A tryptophan on one strand of the target, a lipocalin-like domain-containing protein from Pseudomonadota, marks a binding site rich in aromatic side chains. Facing it is a 68-residue minibinder with three helices and a loop between the second and third. Nothing here comes from a binding experiment: every structure and outcome is a computed prediction.

Target sequence: MSNDTRLSSDLPTRLLGTWRMLSWKRVLVSSGEESDVLGPNPFGYISYAPDGRLMVFVLKSGRPKPKSSPPSPEEKIALFDSLFTYVGSYEVLADRVIHTLDGSWNELWTGTKQTRLLSFSGENLIYTTPETIDPVDGRLCTYRVEFERA

Starting binder: NNNVKAARIIIKRLKELLRQNDKKGFRRALEFYLNFFPFSVTEDEEFKKLKKEYLKLLREAYKKFEKQ

A model of the two together, with the target as the first chain:
Amino acid sequence: MSNDTRLSSDLPTRLLGTWRMLSWKRVLVSSGEESDVLGPNPFGYISYAPDGRLMVFVLKSGRPKPKSSPPSPEEKIALFDSLFTYVGSYEVLADRVIHTLDGSWNELWTGTKQTRLLSFSGENLIYTTPETIDPVDGRLCTYRVEFERA
Amino acid sequence: NNNVKAARIIIKRLKELLRQNDKKGFRRALEFYLNFFPFSVTEDEEFKKLKKEYLKLLREAYKKFEKQ
Repeated sequence: MSNDTRLSSDLPTRLLGTWRMLSWKRVLVSSGEESDVLGPNPFGYISYAPDGRLMVFVLKSGRPKPKSSPPSPEEKIALFDSLFTYVGSYEVLADRVIHTLDGSWNELWTGTKQTRLLSFSGENLIYTTPETIDPVDGRLCTYRVEFERA
Repeated sequence: NNNVKAARIIIKRLKELLRQNDKKGFRRALEFYLNFFPFSVTEDEEFKKLKKEYLKLLREAYKKFEKQ
């Protein structure tokens, strides 16, 4: 059982290592109903190294192998739209981690800072967002991403 | 501030797609940017303003495209 919904002074040490993505959920504010954002079985890892390096690699569920070699333009779009990956550095604060992106699959993101609100559910790492509007259906929601130690 | 620069580019593109009445392109762009704004928690006042503008733009677009 974990009471650690607030981050301790040990958070930098606790984050060290590699985390395997279990889920990325949308949570409706009105009902608490959850649904999958990246499909039911996303694939991904986040690594926080002692030297301050951060590495992120995430794939949506169900990426088929391309039927063309090299892939067709349509296959390139589908493959590009179903992943995100970046590298950079990180800084741990009381209740969040800041990612500074040095390189990114989406060049618009290179050089930006991404903030992740953190908590733990037992041994699992949780990212959450404040309330926002889901762009697909316009509903008020939060997002919750859950990881286990790899 | 690179987050502000990125936010402006994203908002400009979404506005262009809305003006073009390009529902399919608008939704694809939103899905591509899905996690930029929700996970960008920051104290930068210009970014906070842009995030509010982004949310207002989503509401406007939703209203427009749901009537089609």

That tryptophan is W24, and binder residues N35 and F39 lie against it. Binder helix 1 rests on the target's L108, while helix 3 follows the target from I133 to G138. Each mutant carries substitutions in the binder and is compared with the parent sequence, the best design up to that point.

Problem: What happens with N3->I in helix 1, F36->Q in helix 2 and R59->F in helix 3?

Solution: The mutant ranks far worse. In the parent sequence, N3 hydrogen bonds to the backbone of target K113, F36 meets target W109 and Q114, and R59 touches target I133. The mutant cannot be placed reliably on the target, so its contacts cannot reveal which substitution is responsible.

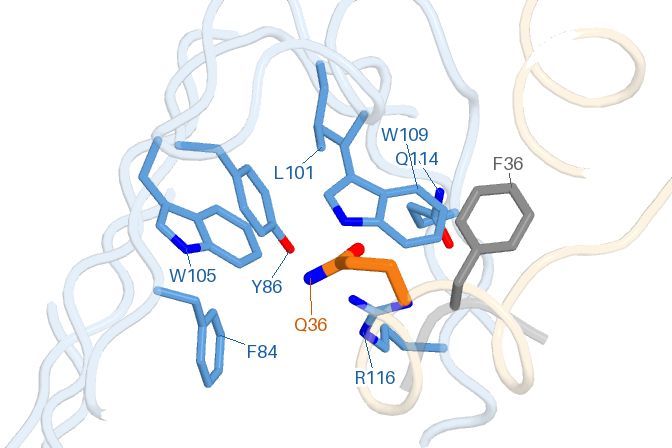
F36->Q, with the old side chain in gray, the new in orange, and target residues including W109 and Q114 in blue. Throughout, dashed lines are the polar contacts of just the one model drawn; the discussion ignores those that don't recur across predictions.

Problem: How do I9->L in helix 1 and L30->I and F36->H in helix 2 fare?

Solution: Together they rank worse. L9 and I30 preserve contact with target L108 and P135, respectively. H36 hydrogen bonds to target W109 and trades Q114 for W105, while binder F39 loses its backbone bond to target T115. A polar ring may suit this aromatic patch less well, though that substitution is not isolated.

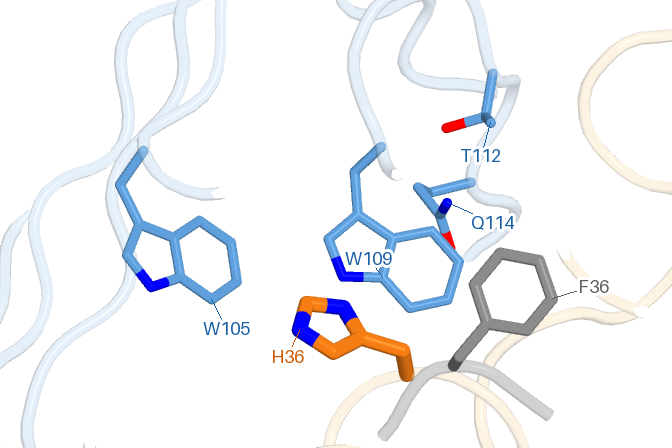
F36->H beside target W105, W109 and Q114.

Problem: What does Y62->H do in helix 3?

Solution: It ranks about the same and is not kept. Histidine gives up contact with target V136 but retains D137, G138 and the hydrogen bond to D137's backbone. The smaller ring seems able to do much the same job.

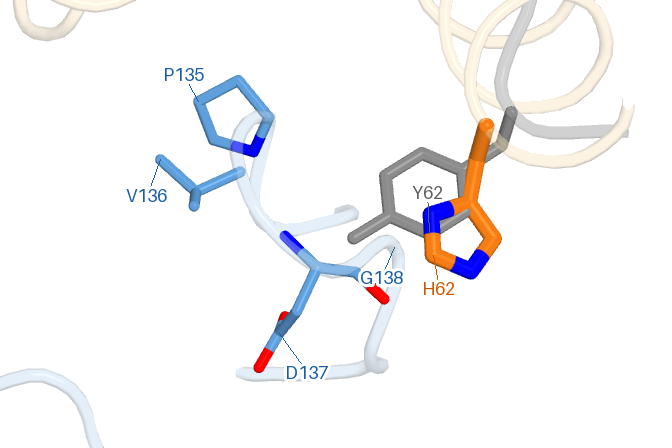
Y62->H along target P135, V136, D137 and G138.

Problem: What if helix 2 takes F32->Y, L34->R and N35->F?

Solution: This mutant ranks better and becomes the parent sequence. Y32 keeps a ring against target F80 and adds hydrogen bonding to N106. R34 leaves target Y143, stays on P135 and forms a salt bridge with D134. F35 touches target W24 and W109, as the asparagine does, and extends to V37 and Y143. Each substitution plausibly complements its surroundings, but the credit cannot be divided.

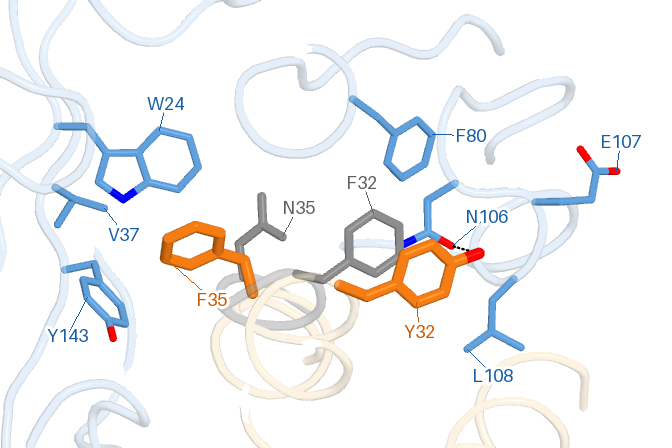
N35->F and F32->Y with target W24, V37, F80, N106 and Y143.

Problem: How about N3->Q and Y32->F in the helices, with F39->M in the loop?

Solution: The combination ranks worse. Q3 keeps its hydrogen bond to the backbone of target K113 but no longer nestles against that residue. F32 loses the hydrogen bonding to target N106. M39 reaches the same target partners as phenylalanine, W24, R116 and T129, although a flexible chain may fill the space less well.

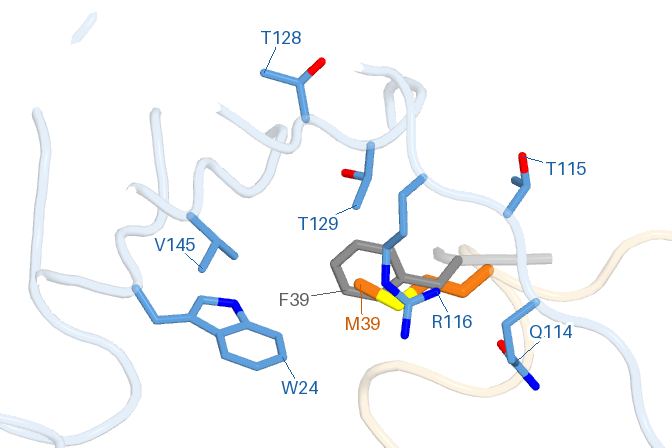
F39->M among target W24, R116 and T129.

Problem: What comes of S40->A and V41->D in the loop, plus Y62->H?

Solution: The ranking is essentially unchanged, and the parent sequence stays. A40 gains a hydrogen bond from its backbone to target Q114. D41 loses valine's packing with target T115 and L117 but keeps its backbone bond to T115, an interaction that needs no particular side chain. H62 remains against target D137 and G138.

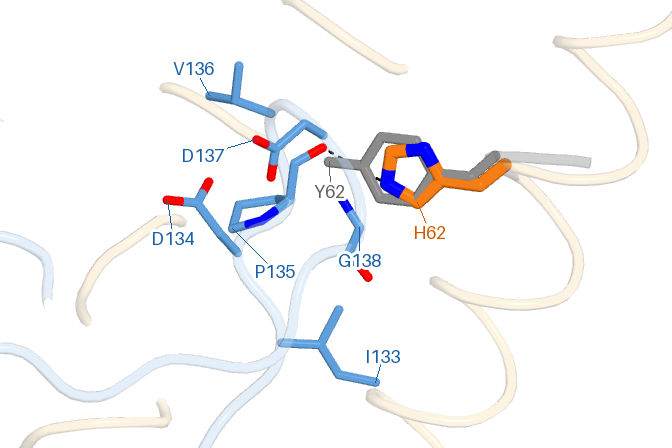
Y62->H beside the target stretch from I133 to G138.

Problem: How does the loop respond to P38->F?

Solution: The mutant ranks level with the parent sequence and is set aside. Phenylalanine retains target T132 and Y143 and exchanges T129 for P135, while binder F35 loses touch with Y143. The extra bulk appears only to redistribute contacts.

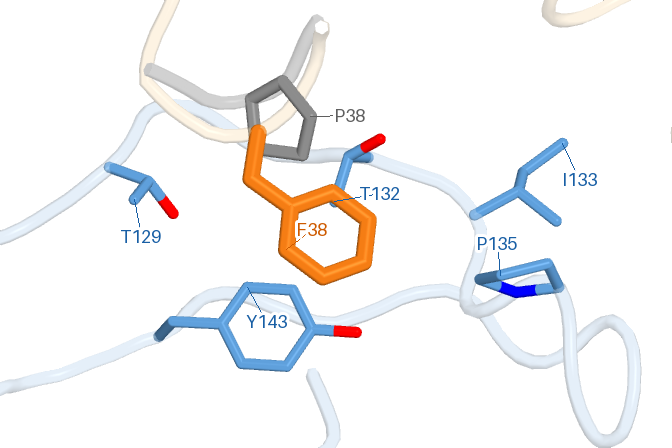
P38->F near target T132, P135 and Y143.

Problem: What is the effect of T42->S, further along the loop?

Solution: It ranks better and is carried forward. Neither threonine nor serine touches the target consistently, so direct contacts do not explain the result. Binder F39 gains contact with target Y143 and V145 and a backbone hydrogen bond to R116, while binder R34 slips off target P135. Removing a methyl group may let the loop settle differently.

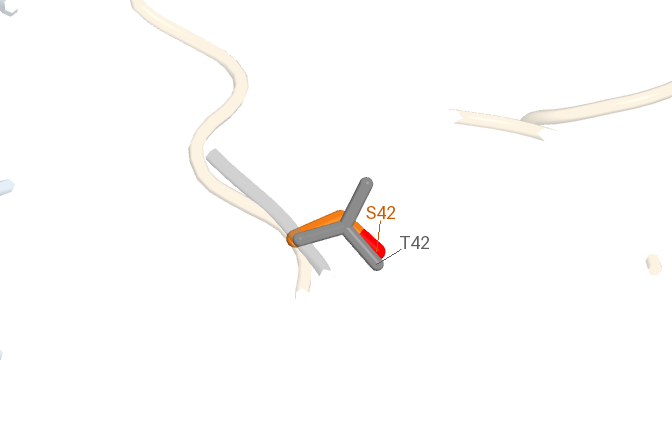
T42->S, with no target residue close enough to be drawn.

Problem: What does R34->M do in helix 2?

Solution: Methionine ranks worse. In this parent sequence, R34 only grazes target V37, W109, D134 and V136, and M34 has no lasting contact at all. Binder F39 also loses its recent gains. Even a loosely placed positive charge may be useful near the target's D134.

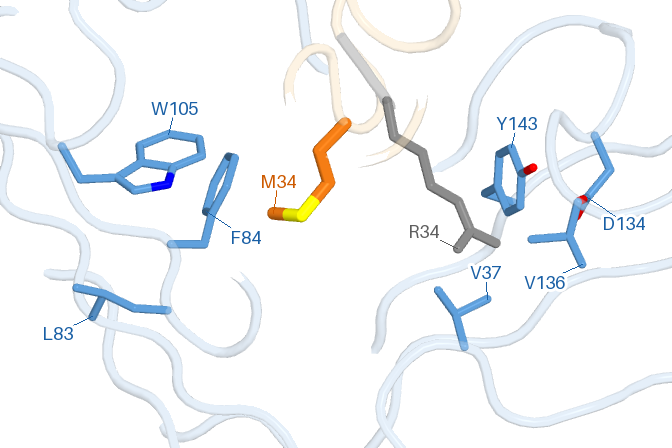
R34->M with target V37, D134 and V136.

Problem: What follows from Y32->S, V41->L and Y62->E, spread over helix 2, the loop and helix 3?

Solution: The result ranks worse. Serine loses tyrosine's contact with target F80 and L108 and its hydrogen bonding to N106. L41 keeps valine's neighbors but drops the backbone bond to target T115. E62 merely brushes target D137, whose negative charge may repel it. Losing either ring could contribute.

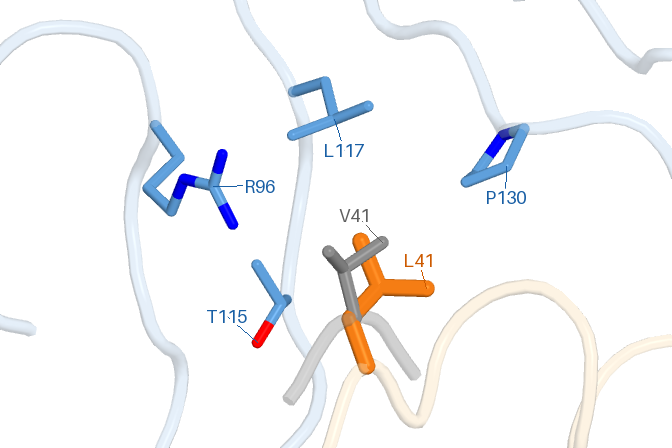
V41->L next to target T115, L117 and P130.

Problem: How do the smaller side chains of L30->A, P38->A and Y62->H compare?

Solution: They rank better, and all three enter the parent sequence. A30 keeps target P135 and adds V136, while A38 keeps target Y143 and releases T132. H62 hydrogen bonds to the target backbone at P135 and G138 instead of D137. Binder E31 now reaches target V136, and binder R34 regains P135, though it also nears the positive target R26. Less bulk may let helix 2 sit closer to this target loop. Y62->H alone is neutral in the starting binder, so the alanines or the combination may be responsible.

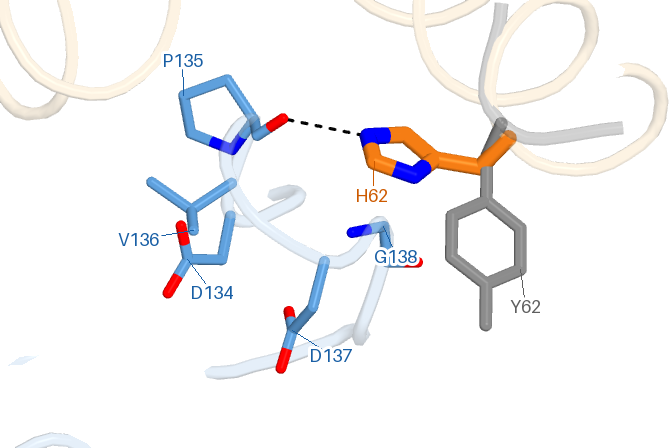
Y62->H with target P135, D137 and G138.

Problem: What about the conservative trio R27->K, Y32->F and L58->M?

Solution: This mutant ranks worse. K27 loses arginine's contact with target V136, and F32 stays against target F80 without the hydrogen bond to N106. M58 covers target I133 and P135 as leucine does. The missing hydroxyl is a plausible cause, though again it is not the only change.

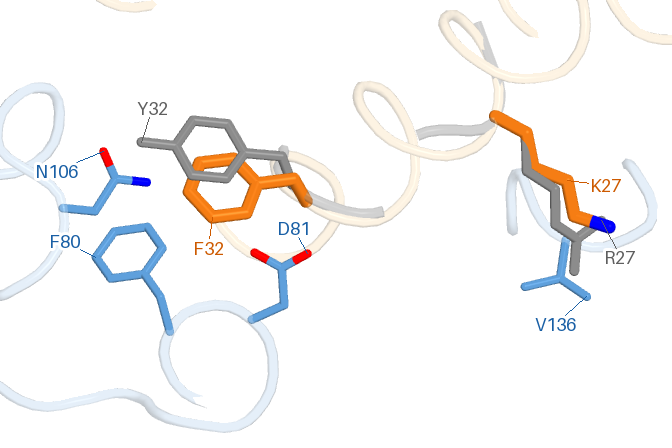
Y32->F and R27->K with target F80, D81, N106 and V136.

Problem: Where do N3->L, Y32->H and the loop substitution V41->P leave the design?

Solution: It ranks worse. L3 still touches target T112 but has no amide to bond with the backbone of K113. H32 retains target F80 and a hydrogen bond to N106, yet no longer lies snugly against N106. P41 preserves the contacts with target T115, which points tentatively to the other two substitutions.

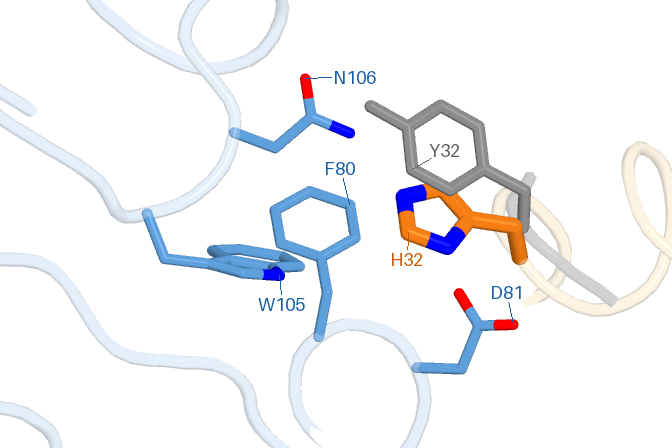
Y32->H near target F80 and N106.

Problem: What happens when helix 2 and the loop receive R34->Y, A38->Y and F39->H?

Solution: The mutant ranks far worse. Y34 reaches target W24, V37 and Y143 but forfeits the salt bridge with D134. Y38 spreads onto target T132 and P135, and H39 hydrogen bonds to target W24 while losing V145. Binder A30 comes away from target P135 and V136, and binder F35 from V37. The new rings may be displacing useful contacts.

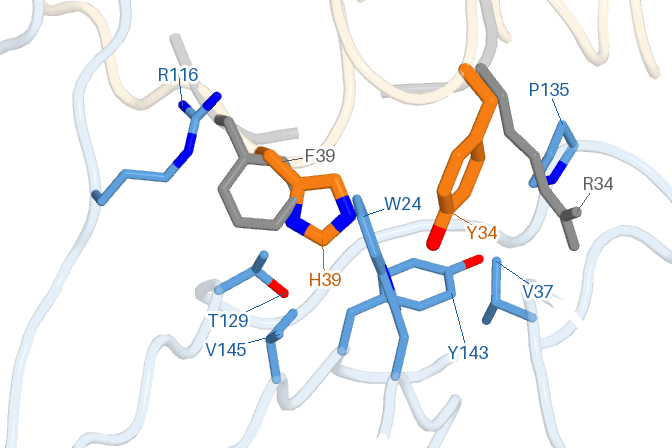
F39->H and R34->Y among target W24, V37, Y143 and V145.

Problem: How does R34->G, which removes the side chain, fare?

Solution: Glycine ranks worse. The salt bridge with target D134 disappears, and both position 34 and binder A30 lose target P135 and V136. Glycine may also loosen the helix, but together with the methionine result, this suggests that arginine itself is useful here.

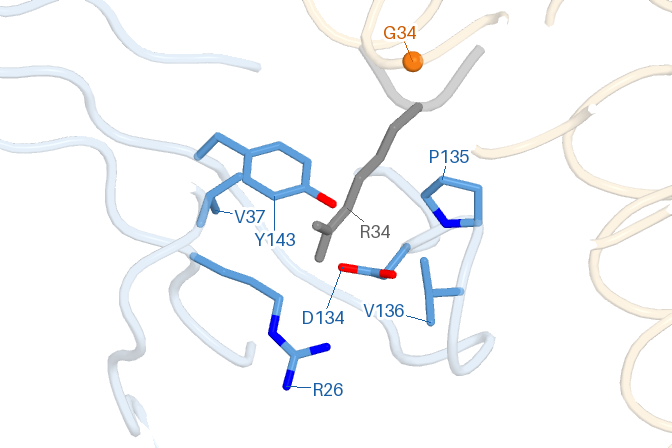
R34->G with target R26, D134, P135 and V136.

Problem: What does a negative charge in the loop, S40->D, do?

Solution: The ranking hardly moves, and serine stays. Aspartate gives up the hydrogen bond to target Q114 and only skims P130. That bond seems dispensable, or is offset by a salt bridge that appears between binder R28 and target D81.

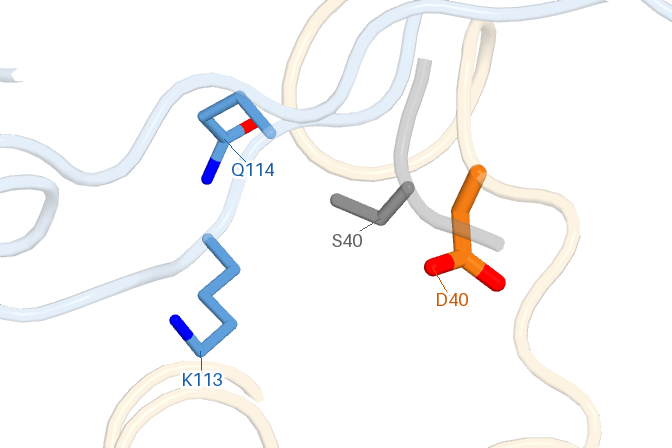
S40->D beside target K113 and Q114.

Problem: What comes of Y33->M in helix 2?

Solution: It ranks about even and is not adopted. Methionine keeps tyrosine's contact with target L108 and adds W109, while binder A30 and R34 lose target V136. Either side chain apparently offers enough nonpolar surface here.

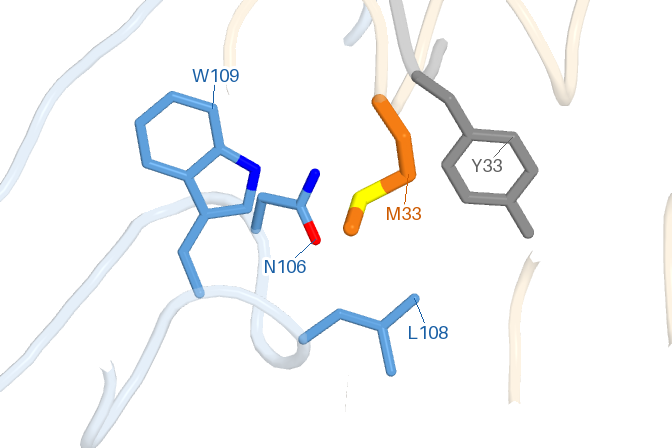
Y33->M near target N106, L108 and W109.

Problem: How do A30->L and F35->D in helix 2 combine with L55->F in helix 3?

Solution: They rank far worse. D35 sits against target W24 and W109 but loses phenylalanine's contacts with V37, F84 and Y143. L30 loses target V136, F55 adds target T132 to I133, and the salt bridge between binder R34 and target D134 breaks. Placing a charge among nonpolar residues is a likely cost, though it is not tested alone.

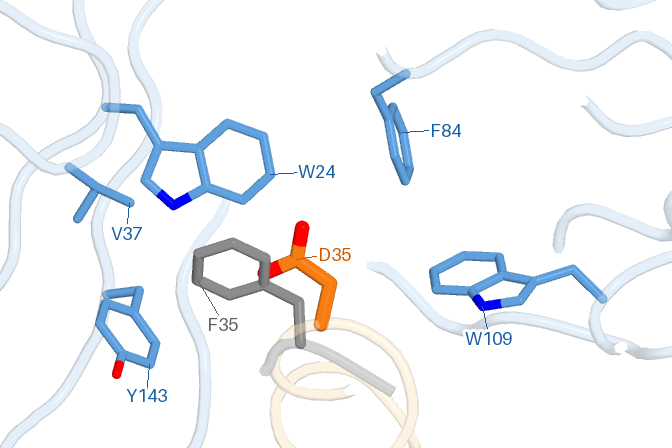
F35->D among target W24, V37, F84, W109 and Y143.

The best design overall carries L30->A, F32->Y, L34->R, N35->F, P38->A, T42->S and Y62->H. It ranks far better than the starting binder, and its interface is predicted with confidence.

Final binder: NNNVKAARIIIKRLKELLRQNDKKGFRRAAEYYRFFFAFSVSEDEEFKKLKKEYLKLLREAHKKFEKQ

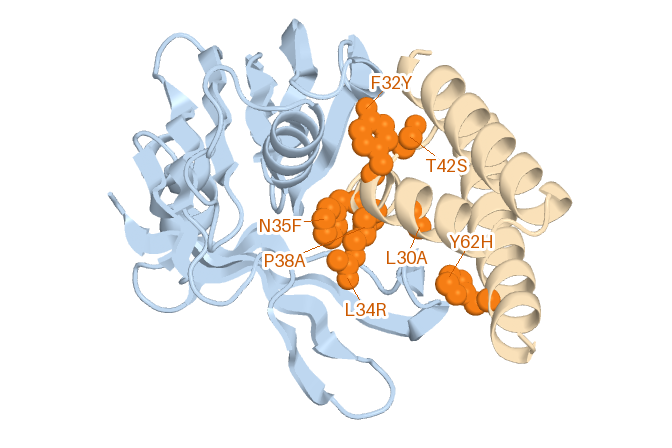
The final complex, with the target in pale blue, the binder in pale orange and side chains that differ from the start as orange spheres.

For this target, the predictions favor a core of nonpolar rings: binder F35 and F39 around target W24, and F36 against target W109. Beside them, they favor tyrosine at 32, which covers target F80 while hydrogen bonding to N106, and arginine at 34, near target D134. Asparagine at 3 suits the backbone of target K113. Of these preferences, only the arginine is supported by single substitutions; the rest are inferred from combinations.

Around this core, the predictions favor serine at binder position 42 and, as a set, alanines at 30 and 38 with histidine at 62, where tyrosine also fits target D137 and G138. Binder positions 33, 38 and 40 tolerate some variety. The changes to avoid, on these predictions, are polar or charged replacements at 35, 36 and 39, loss of the ring or hydroxyl at 32, and removal of the positive charge at 34.